# Side-chain requirements of a minibinder against an actinomycete regulatory protein

The site on this regulatory protein from Actinomycetes poses a problem of mixed chemistry. Arginines cluster on one side and acidic residues lie on the other, among small side chains and accessible backbone groups. A binder has to accommodate both kinds of charge while compensating for the water it displaces from polar atoms.

Target sequence: MKSSRDRTWSVGEVAERFDLPTNVLRHWESVGLLRPERDSAGRRRYAHDDIARVAAIQRNKDAGMTLDQIGVLLDADSPERHAVLQAHLDDLDRRMEQMRISREMTEHAFNCKAHDISACPRFQQHVSDLMAAFE

Starting minibinder, 75 residues: GMVEKIKEKVTDIYEYIRDFLWDLYYYMKKFFKALGNYEIEEKVLAAIKKAIDDLEKAFEELMKALNELEEKLNN

Here is the predicted structure of the unmutated complex.
């Protein structure tokens, strides 16, 4: 006797549970990340393994990976997994440096001693540079 | 055959409309969440859910009728 663990869900049930529109799930199917079965009437049915895969895709997208990278990562036998992870780490390092620079620039602007940003020397120099380009 | 092609088209149309209604539900839920808790929110979301349920029932009735027709034509 088959257990209740053989339950399947509709695309709408999955979309609602993951707080996603259905067009996102269909896009993931179109790029090969999902392959839900079809019932006898031809409707998409998501099984337990499909649900786990949706969760994994969402988690890795939230971590900043592209769908192509996620596809390689989720392929258990891919020889490219280590390279994908290394490329993602390199991208994260690059973005962290950009954030560090942005934070430093914001901190300088925040610590400007002028009572009014229009009186701040750094801001006035920026405006002066812009006005020179107008000339 | 003809009936099988009709069934395929019916399923495609059903899934298109179902996905549209679920996406409408999704975006309306986001809209109402941004505006806070309105009693109109509950009514609108419930109406969309009911439309989805009614669509599924209609699809199942139509597919049952088409399957019976196909069975009669093959016997």
């Amino acid at each position: 006797m088959k257990s209740s663990r053989d339950r399947t869900w509709s695309v709408g049930e999955v979309a609602e549970r993951f707080d996603l529109p259905t067009n996102v799930l269909r896009h993931w199917e179109s790029v090969g990340l999902l392959r839900p079965e079809r019932d006898s009437a031809g409707r998409r049915r998501y099984a337990h393994d499909d649900i786990a895969r949706v969760a994994a895709i969402q988690r890795n997208k939230d971590a900043g990976m592209t769908l192509d990278q996620i596809g390689v990562l989720l392929d258990a036998d891919s020889p490219e997994r280590h390279a994908v992870l290394q490329a993602h780490l390199d991208d994260l390092d690059r973005r962290m440096e950009q954030m560090r620079i942005s934070r430093e620039m914001t901190e300088h602007a925040f610590n400007c001693k002028a009572h009014d940003i229009s009186a701040c020397p750094r801001f006035q120099q920026h405006v002066s540079d812009l006005m020179a380009a107008f000339e | 055959g003809m009936v099988e092609k009709i069934k395929e088209k019916v399923t495609d149309i059903y899934e298109y409309i179902r996905d549209f209604l679920w996406d409408l539900y999704y975006y309306m839920k986001k809209f109402f969440k941004a505006l806070g808790n309105y009693e109109i929110e509950e009514k609108v979301l419930a109406a969309i859910k009911k439309a989805i349920d009614d669509l599924e029932k209609a699809f199942e009735e139509l597919m049952k009728a088409l399957n019976e027709l196909e069975e009669k034509l093959n016997n």

All structures and binding effects described here are computed predictions, and none is an experimental measurement.

The binder's first helix runs from the target's basic patch (Arg26 on a helix; Arg38, Arg43 and Arg44 on strands), across Pro21 and Thr22, to the acidic Glu16 and Asp19. Its second helix contacts target Glu16, Arg43 and the loop residue Ala41. Each step makes one or more replacements in the template, meaning the best design so far, and is compared with it.

## The helical face of the target and its flanks

Step 1 combines D19N/K49R/E60N. Binder Asp19, on the first helix, rests against target Thr22 and forms a salt bridge with Arg26, while Lys49 and Glu60 on the second helix pair with target Glu16 and Arg43. The variant ranks worse, and no reliable pose emerges. Removing negative charges that face arginines is a plausible cause, although the replacements cannot be judged separately.

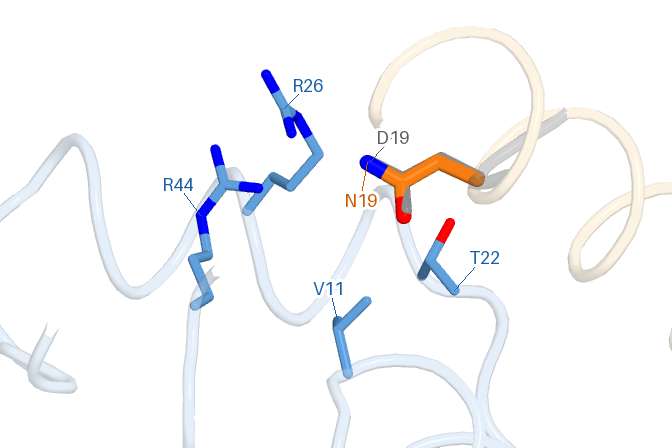
D19N, with the variant laid onto the template's pose, showing the old side chain in gray, the new one in orange, and target Val11, Thr22, Arg26 and Arg44 in blue. The close-ups each come from a single predicted structure, whose polar contacts are dashed; the text follows the consensus of the predictions, so the two can differ.

Step 2, W22S, replaces a first-helix tryptophan that lies against target Gly12, Glu16 and Thr22. The predicted effect is negative. The binder's placement becomes uncertain, but serine is probably too small to cover the shallow surface that a glycine leaves on the target helix.

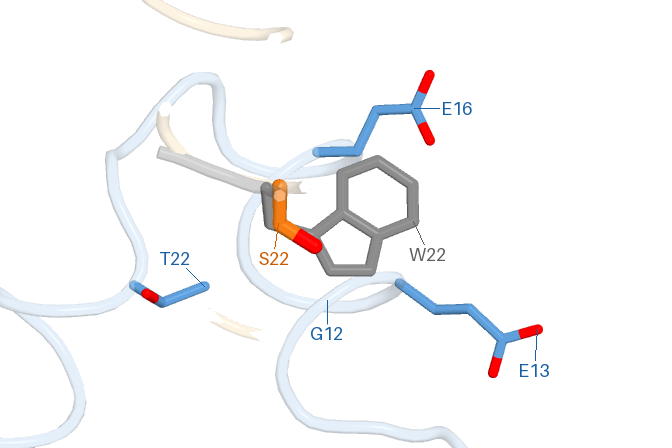
W22S beside target Gly12, Glu13, Glu16 and Thr22.

In step 3, Y25R changes a first-helix tyrosine that touches target Glu16 and hydrogen-bonds to it. The result is a predicted gain, and the variant becomes the template. Arg25 forms a salt bridge with Glu16, while binder Lys49 loses its own bridge to that residue. Arginine likely suits the carboxylate better than tyrosine because it adds opposite charge to hydrogen bonding.

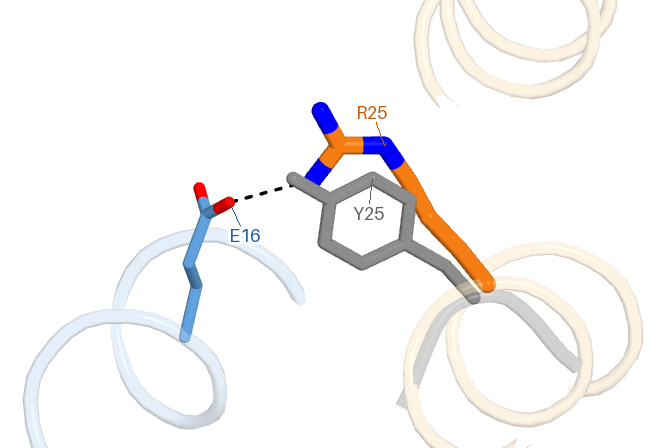
Y25R beside target Glu16.

Step 4 introduces D23G/Y26N/M63S. Binder Asp23 sits against target Pro21 and hydrogen-bonds to Thr22 and Asn23, Tyr26 covers the target loop from Asp19 to Pro21, and Met63 touches target Ala41. A large predicted loss follows, with no dependable pose. Every replacement shrinks a contacting side chain, and glycine may also destabilize the first helix, so any of them could contribute.

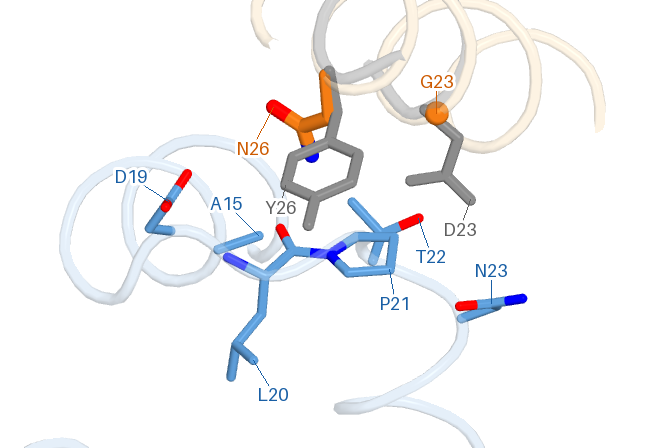
D23G/Y26N laid onto the template's pose, with target Ala15, Asp19, Leu20, Pro21, Thr22 and Asn23.

Step 5 makes D23T alone, replacing the aspartate that bonds to the side chain of target Thr22 and the backbone of Thr22 and Asn23. This design ranks far worse and cannot be placed with confidence. Those target residues begin a helix, where backbone NH groups lack partners. A carboxylate probably caps them in a way that the shorter, neutral threonine cannot.

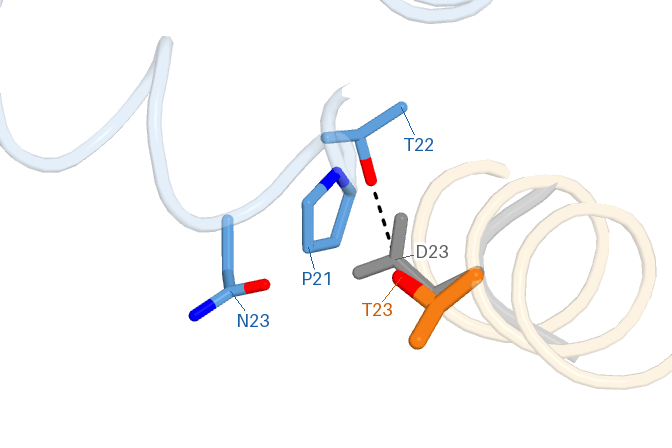
D23T with target Pro21, Thr22 and Asn23.

## The arginines and the Ala41 loop

Step 6 is N37D/I40K/E60D. Binder Asn37, in the connecting loop, and Ile40, on the second helix, have no persistent target contact, whereas Glu60 pairs with target Arg43. The predicted effect is strongly negative. Asp60 keeps the salt bridge, yet binder Thr11 loses contact with Arg43, and hydrogen bonds from binder Asp19 to target Thr22 and from Asp23 to target Asn23 disappear. Contacts at the replaced positions do not explain this; altered packing or stability of the binder's helices might.

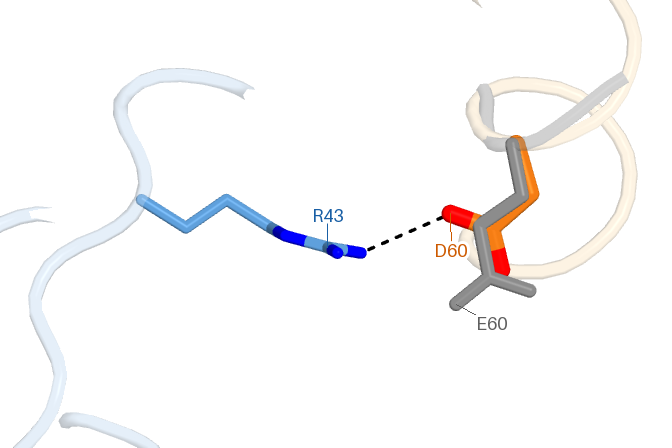
E60D beside target Arg43.

In step 7, D19T replaces the binder aspartate that touches target Thr22 and pairs with Arg26. It is predicted to diminish binding greatly, and the pose is unresolved. Threonine lacks the charge, and its branched side chain may also fit poorly in the helix at this close approach.

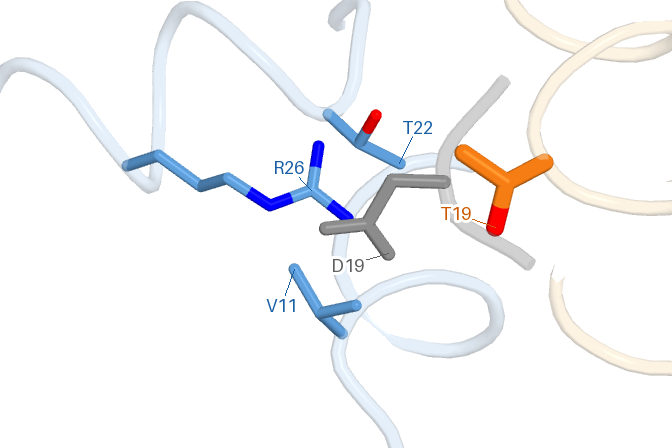
D19T with target Val11, Thr22 and Arg26.

Step 8, M63Y, changes the second-helix methionine that rests on target Ala41. The variant ranks better, so Tyr63 is carried forward. Its partner is still Ala41, which suggests that a flat, relatively rigid ring covers this small loop residue better than a flexible chain does.

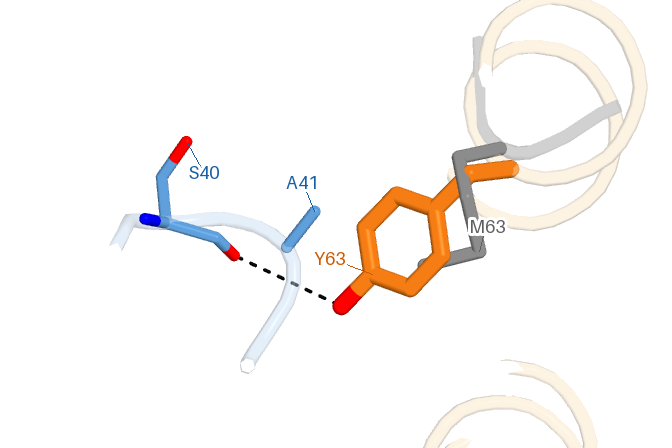
M63Y beside target Ser40 and Ala41.

## The surfaces around target Thr22 and Ala41

Step 9 applies W22S to the template that now carries Arg25 and Tyr63, with Trp22 still lying across target Gly12, Glu16 and Thr22. The predicted loss is large. Ser22 only grazes Gly12 and Thr22 and no longer reaches Glu16, supporting the inference that this position needs a broad packing surface.

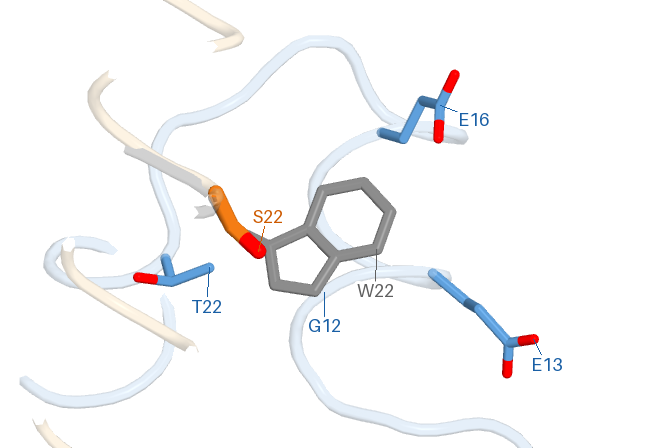
W22S with target Gly12, Glu13, Glu16 and Thr22.

Step 10 isolates D19N. Binder Asp19 pairs with target Arg26, touches Thr22 and hydrogen-bonds to that threonine through its own backbone. The replacement ranks worse. Asn19 stays against Thr22 but loses both the salt bridge and the hydrogen bond. Because asparagine nearly matches aspartate in shape, the comparison points to the value of the charge.

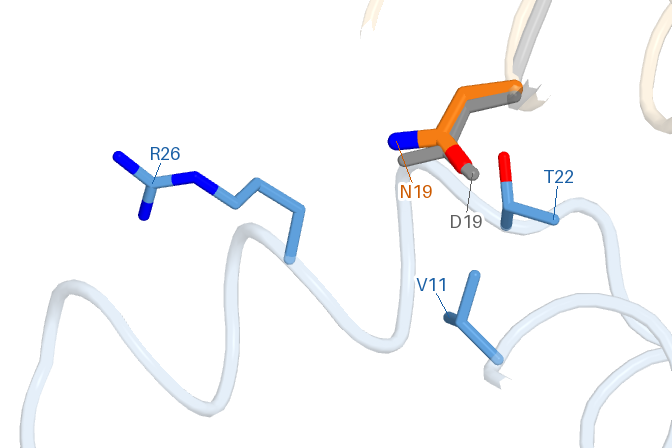
D19N beside target Val11, Thr22 and Arg26.

In step 11, T11W replaces a first-helix threonine that hydrogen-bonds to the backbone of target Ala41 and fits against Gly42 and Arg43. Binding is predicted to diminish sharply, and no trustworthy pose is obtained. So close to the target backbone, an indole is probably hard to accommodate without disturbing nearby contacts.

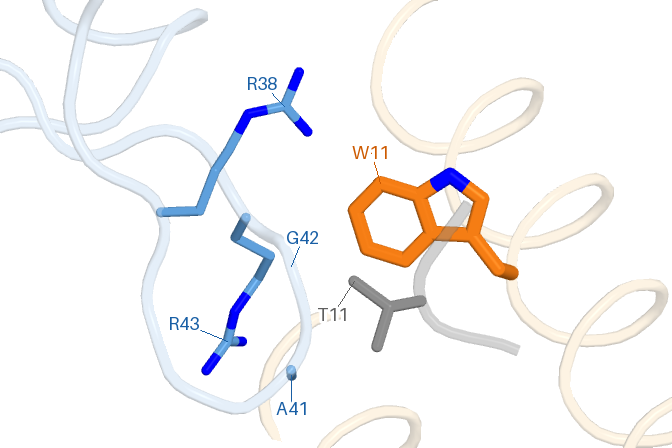
T11W with target Arg38, Ala41, Gly42 and Arg43.

Step 12, Y63W, enlarges the binder ring that lies on target Ala41. The ranking is essentially unchanged, and the template keeps tyrosine. Trp63 touches the same alanine, whose methyl group presumably offers little extra surface to a larger ring.

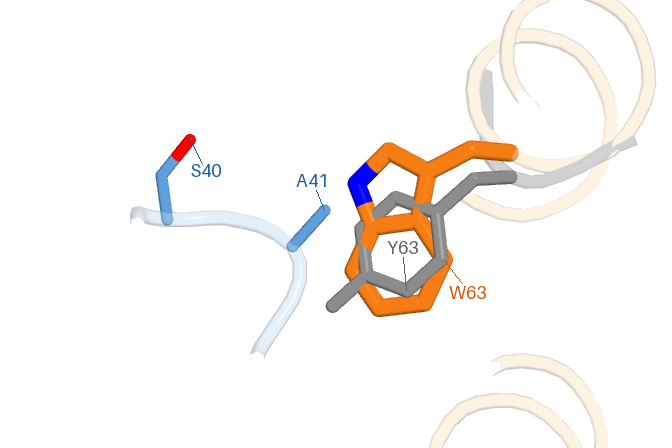
Y63W beside target Ser40 and Ala41.

## The basic patch and the binder's periphery

Step 13 makes D19L at the binder aspartate facing target Thr22 and Arg26. The outcome is a large predicted loss, with the binding geometry left uncertain. Leucine favors helices, so the likelier problem is a bulkier, nonpolar group where the arginine had a charged partner.

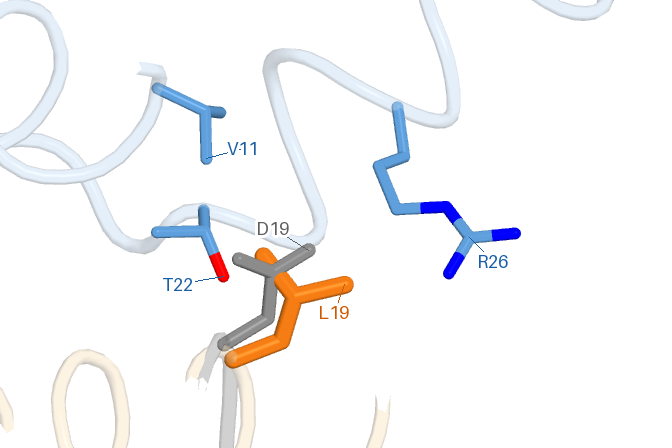
D19L with target Val11, Thr22 and Arg26.

Step 14 combines Y16D/E41M/A65K. Binder Tyr16 is on the first helix, Glu41 and Ala65 are on the second, and none consistently touches the target. Together the replacements are predicted to boost binding, and all three enter the template. Asp16 forms a salt bridge with target Arg26, joining binder Asp19 one helical turn away, while Met41 and Lys65 make no lasting contact. The new bridge is the most direct explanation, but it is not tested alone, and the other replacements may act through the binder's fold.

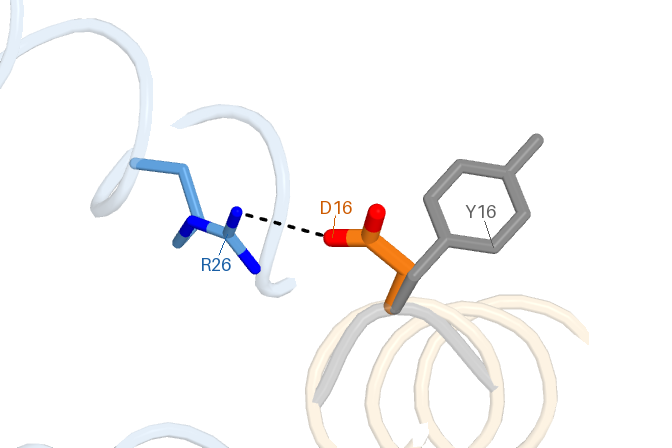
Y16D beside target Arg26.

In step 15, T11Q changes the threonine that bonds to the target's Ala41 backbone and touches Gly42 and Arg43. The variant ranks far worse. Gln11 hydrogen-bonds to the backbone of both Ala41 and Gly42, but binder Glu15 loses its contacts with target Arg43 and Arg44, and binder Arg18 approaches the like-charged Arg44. The longer side chain appears to gain its local bond at the cost of shifting its neighbors.

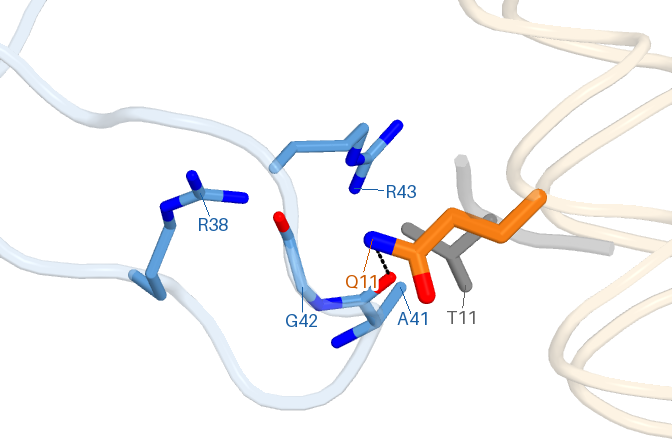
T11Q with target Arg38, Ala41, Gly42 and Arg43.

Step 16 introduces D19E/K30H/F59V. Binder Asp19 contacts target Thr22 and Arg26, Lys30 pairs with the target's own Asp19, and Phe59 on the second helix lies against target Ala41 and Arg43. The predicted effect is strongly negative. Glu19 bridges Arg26 and Arg44 but leaves Thr22, His30 makes a hydrogen bond in place of the salt bridge, and Val59 has no stable contact. Binder Tyr14 and Glu15 also lose their packing against Arg43, and Glu15 its bond to the Arg44 backbone. Lost close fit seems to outweigh the new charge pairing, though no single replacement can be blamed.

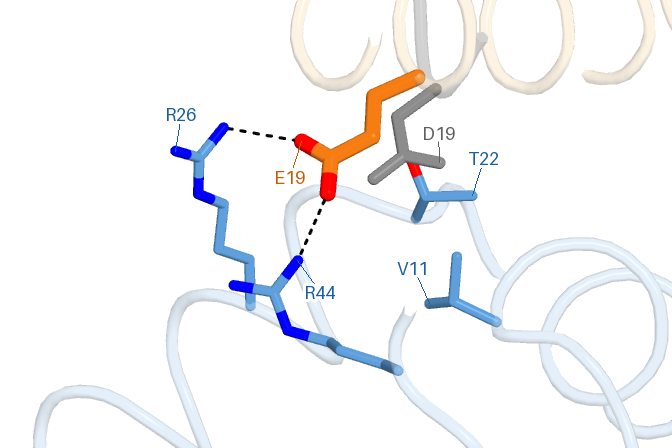
D19E with target Val11, Thr22, Arg26 and Arg44.

Step 17, E15V, replaces a first-helix glutamate that pairs with target Arg38 and Arg44, rests against Arg43 and hydrogen-bonds to the Arg44 backbone. This gives a predicted loss. Val15 merely brushes Arg43, binder Thr11 shifts its packing to target Ala41, and binder Asp16 loses its bridge to target Arg26. Glutamate's reach and charge probably help align this stretch of helix with the target strands.

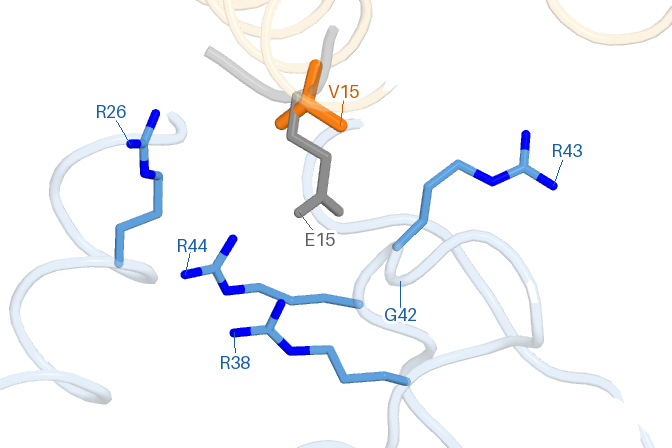
E15V with target Arg26, Arg38, Gly42, Arg43 and Arg44.

Step 18 makes N37D alone, at a binder loop position with no regular target partner. The predicted effect is neutral, and Asn37 stays in the template. Asp37 likewise makes no sustained contact. Although the template has changed since step 6, this suggests that the loss there came from I40K, E60D or the combination.

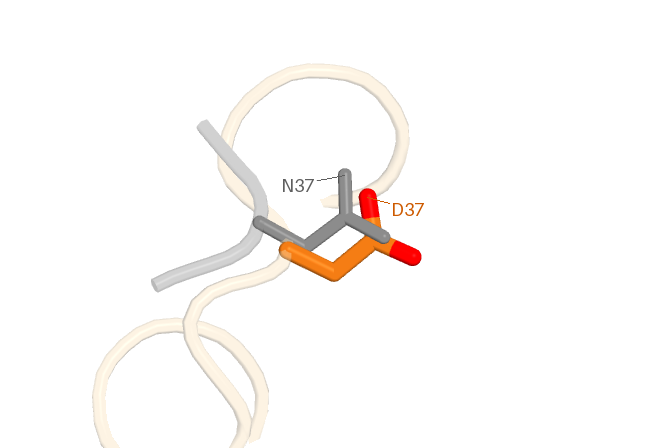
N37D, with no target residue close enough to be drawn.

Step 19 is T11W/E15D/F59W. Binder Thr11 lies along target Ala41 to Arg43, Glu15 engages target Arg38, Arg43 and Arg44, and Phe59 covers Ala41 and Arg43. The design ranks far worse. Trp11 meets Arg38 and Gly42 and bonds to the Gly42 backbone, while Trp59 touches Arg43 and bonds to the Ala41 backbone. However, Asp15 retains only the bridge to Arg44, binder Arg18 moves near that same arginine, and binder Asp23 loses its bond to target Asn23. Larger rings combined with a shorter acid may displace the first helix, but their separate shares are unknown.

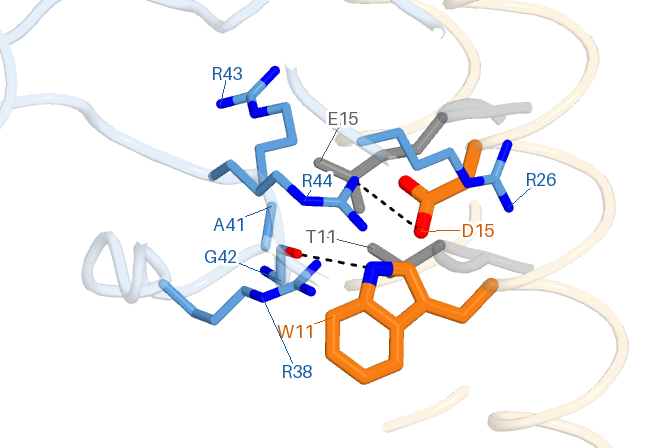
T11W/E15D with target Arg26, Arg38, Ala41, Gly42, Arg43 and Arg44.

## The whole interface

The best design overall comes from step 14 and carries Y16D/Y25R/E41M/M63Y/A65K. It ranks far better than the starting binder, and its interface is predicted with confidence.

Final sequence: GMVEKIKEKVTDIYEDIRDFLWDLRYYMKKFFKALGNYEIMEKVLAAIKKAIDDLEKAFEELYKKLNELEEKLNN

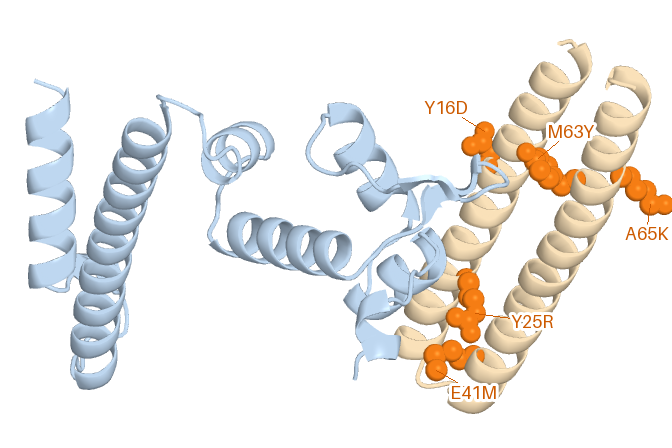
The final complex, with the target in pale blue, the binder in pale orange and the side chains that differ from the start as orange spheres.

The predictions favor a first helix whose charges complement the target's. Binder Glu15 supplies a long acidic side chain to target Arg38 and Arg44, and binder Asp19 pairs with target Arg26, probably helped by Asp16. Near the center, Asp23 appears to cap the target helix at Thr22 and Asn23. Farther along, binder Arg25 is preferred to tyrosine opposite target Glu16, while Lys29 and Lys30 pair with target Asp19. Second-helix Glu56 and Glu60 pair with target Arg43, although neither they nor these lysines are varied alone.

For packing, the predictions favor broad rings over the target's small residues: binder Trp22 on target Gly12, and tyrosine or tryptophan at binder position 63 on target Ala41. Binder Tyr14, Tyr26 and Phe59 add further aromatic contact in the model. Position 11, close to the target backbone, is best served by the compact, polar threonine among the residues tried.

The modelled results argue against enlarging binder Thr11, shrinking Trp22, or removing the carboxylates at positions 15, 19 and 23. They also discourage judging a replacement by its own new contacts, since an added hydrogen bond or salt bridge can accompany a large predicted loss when neighboring residues lose their fit.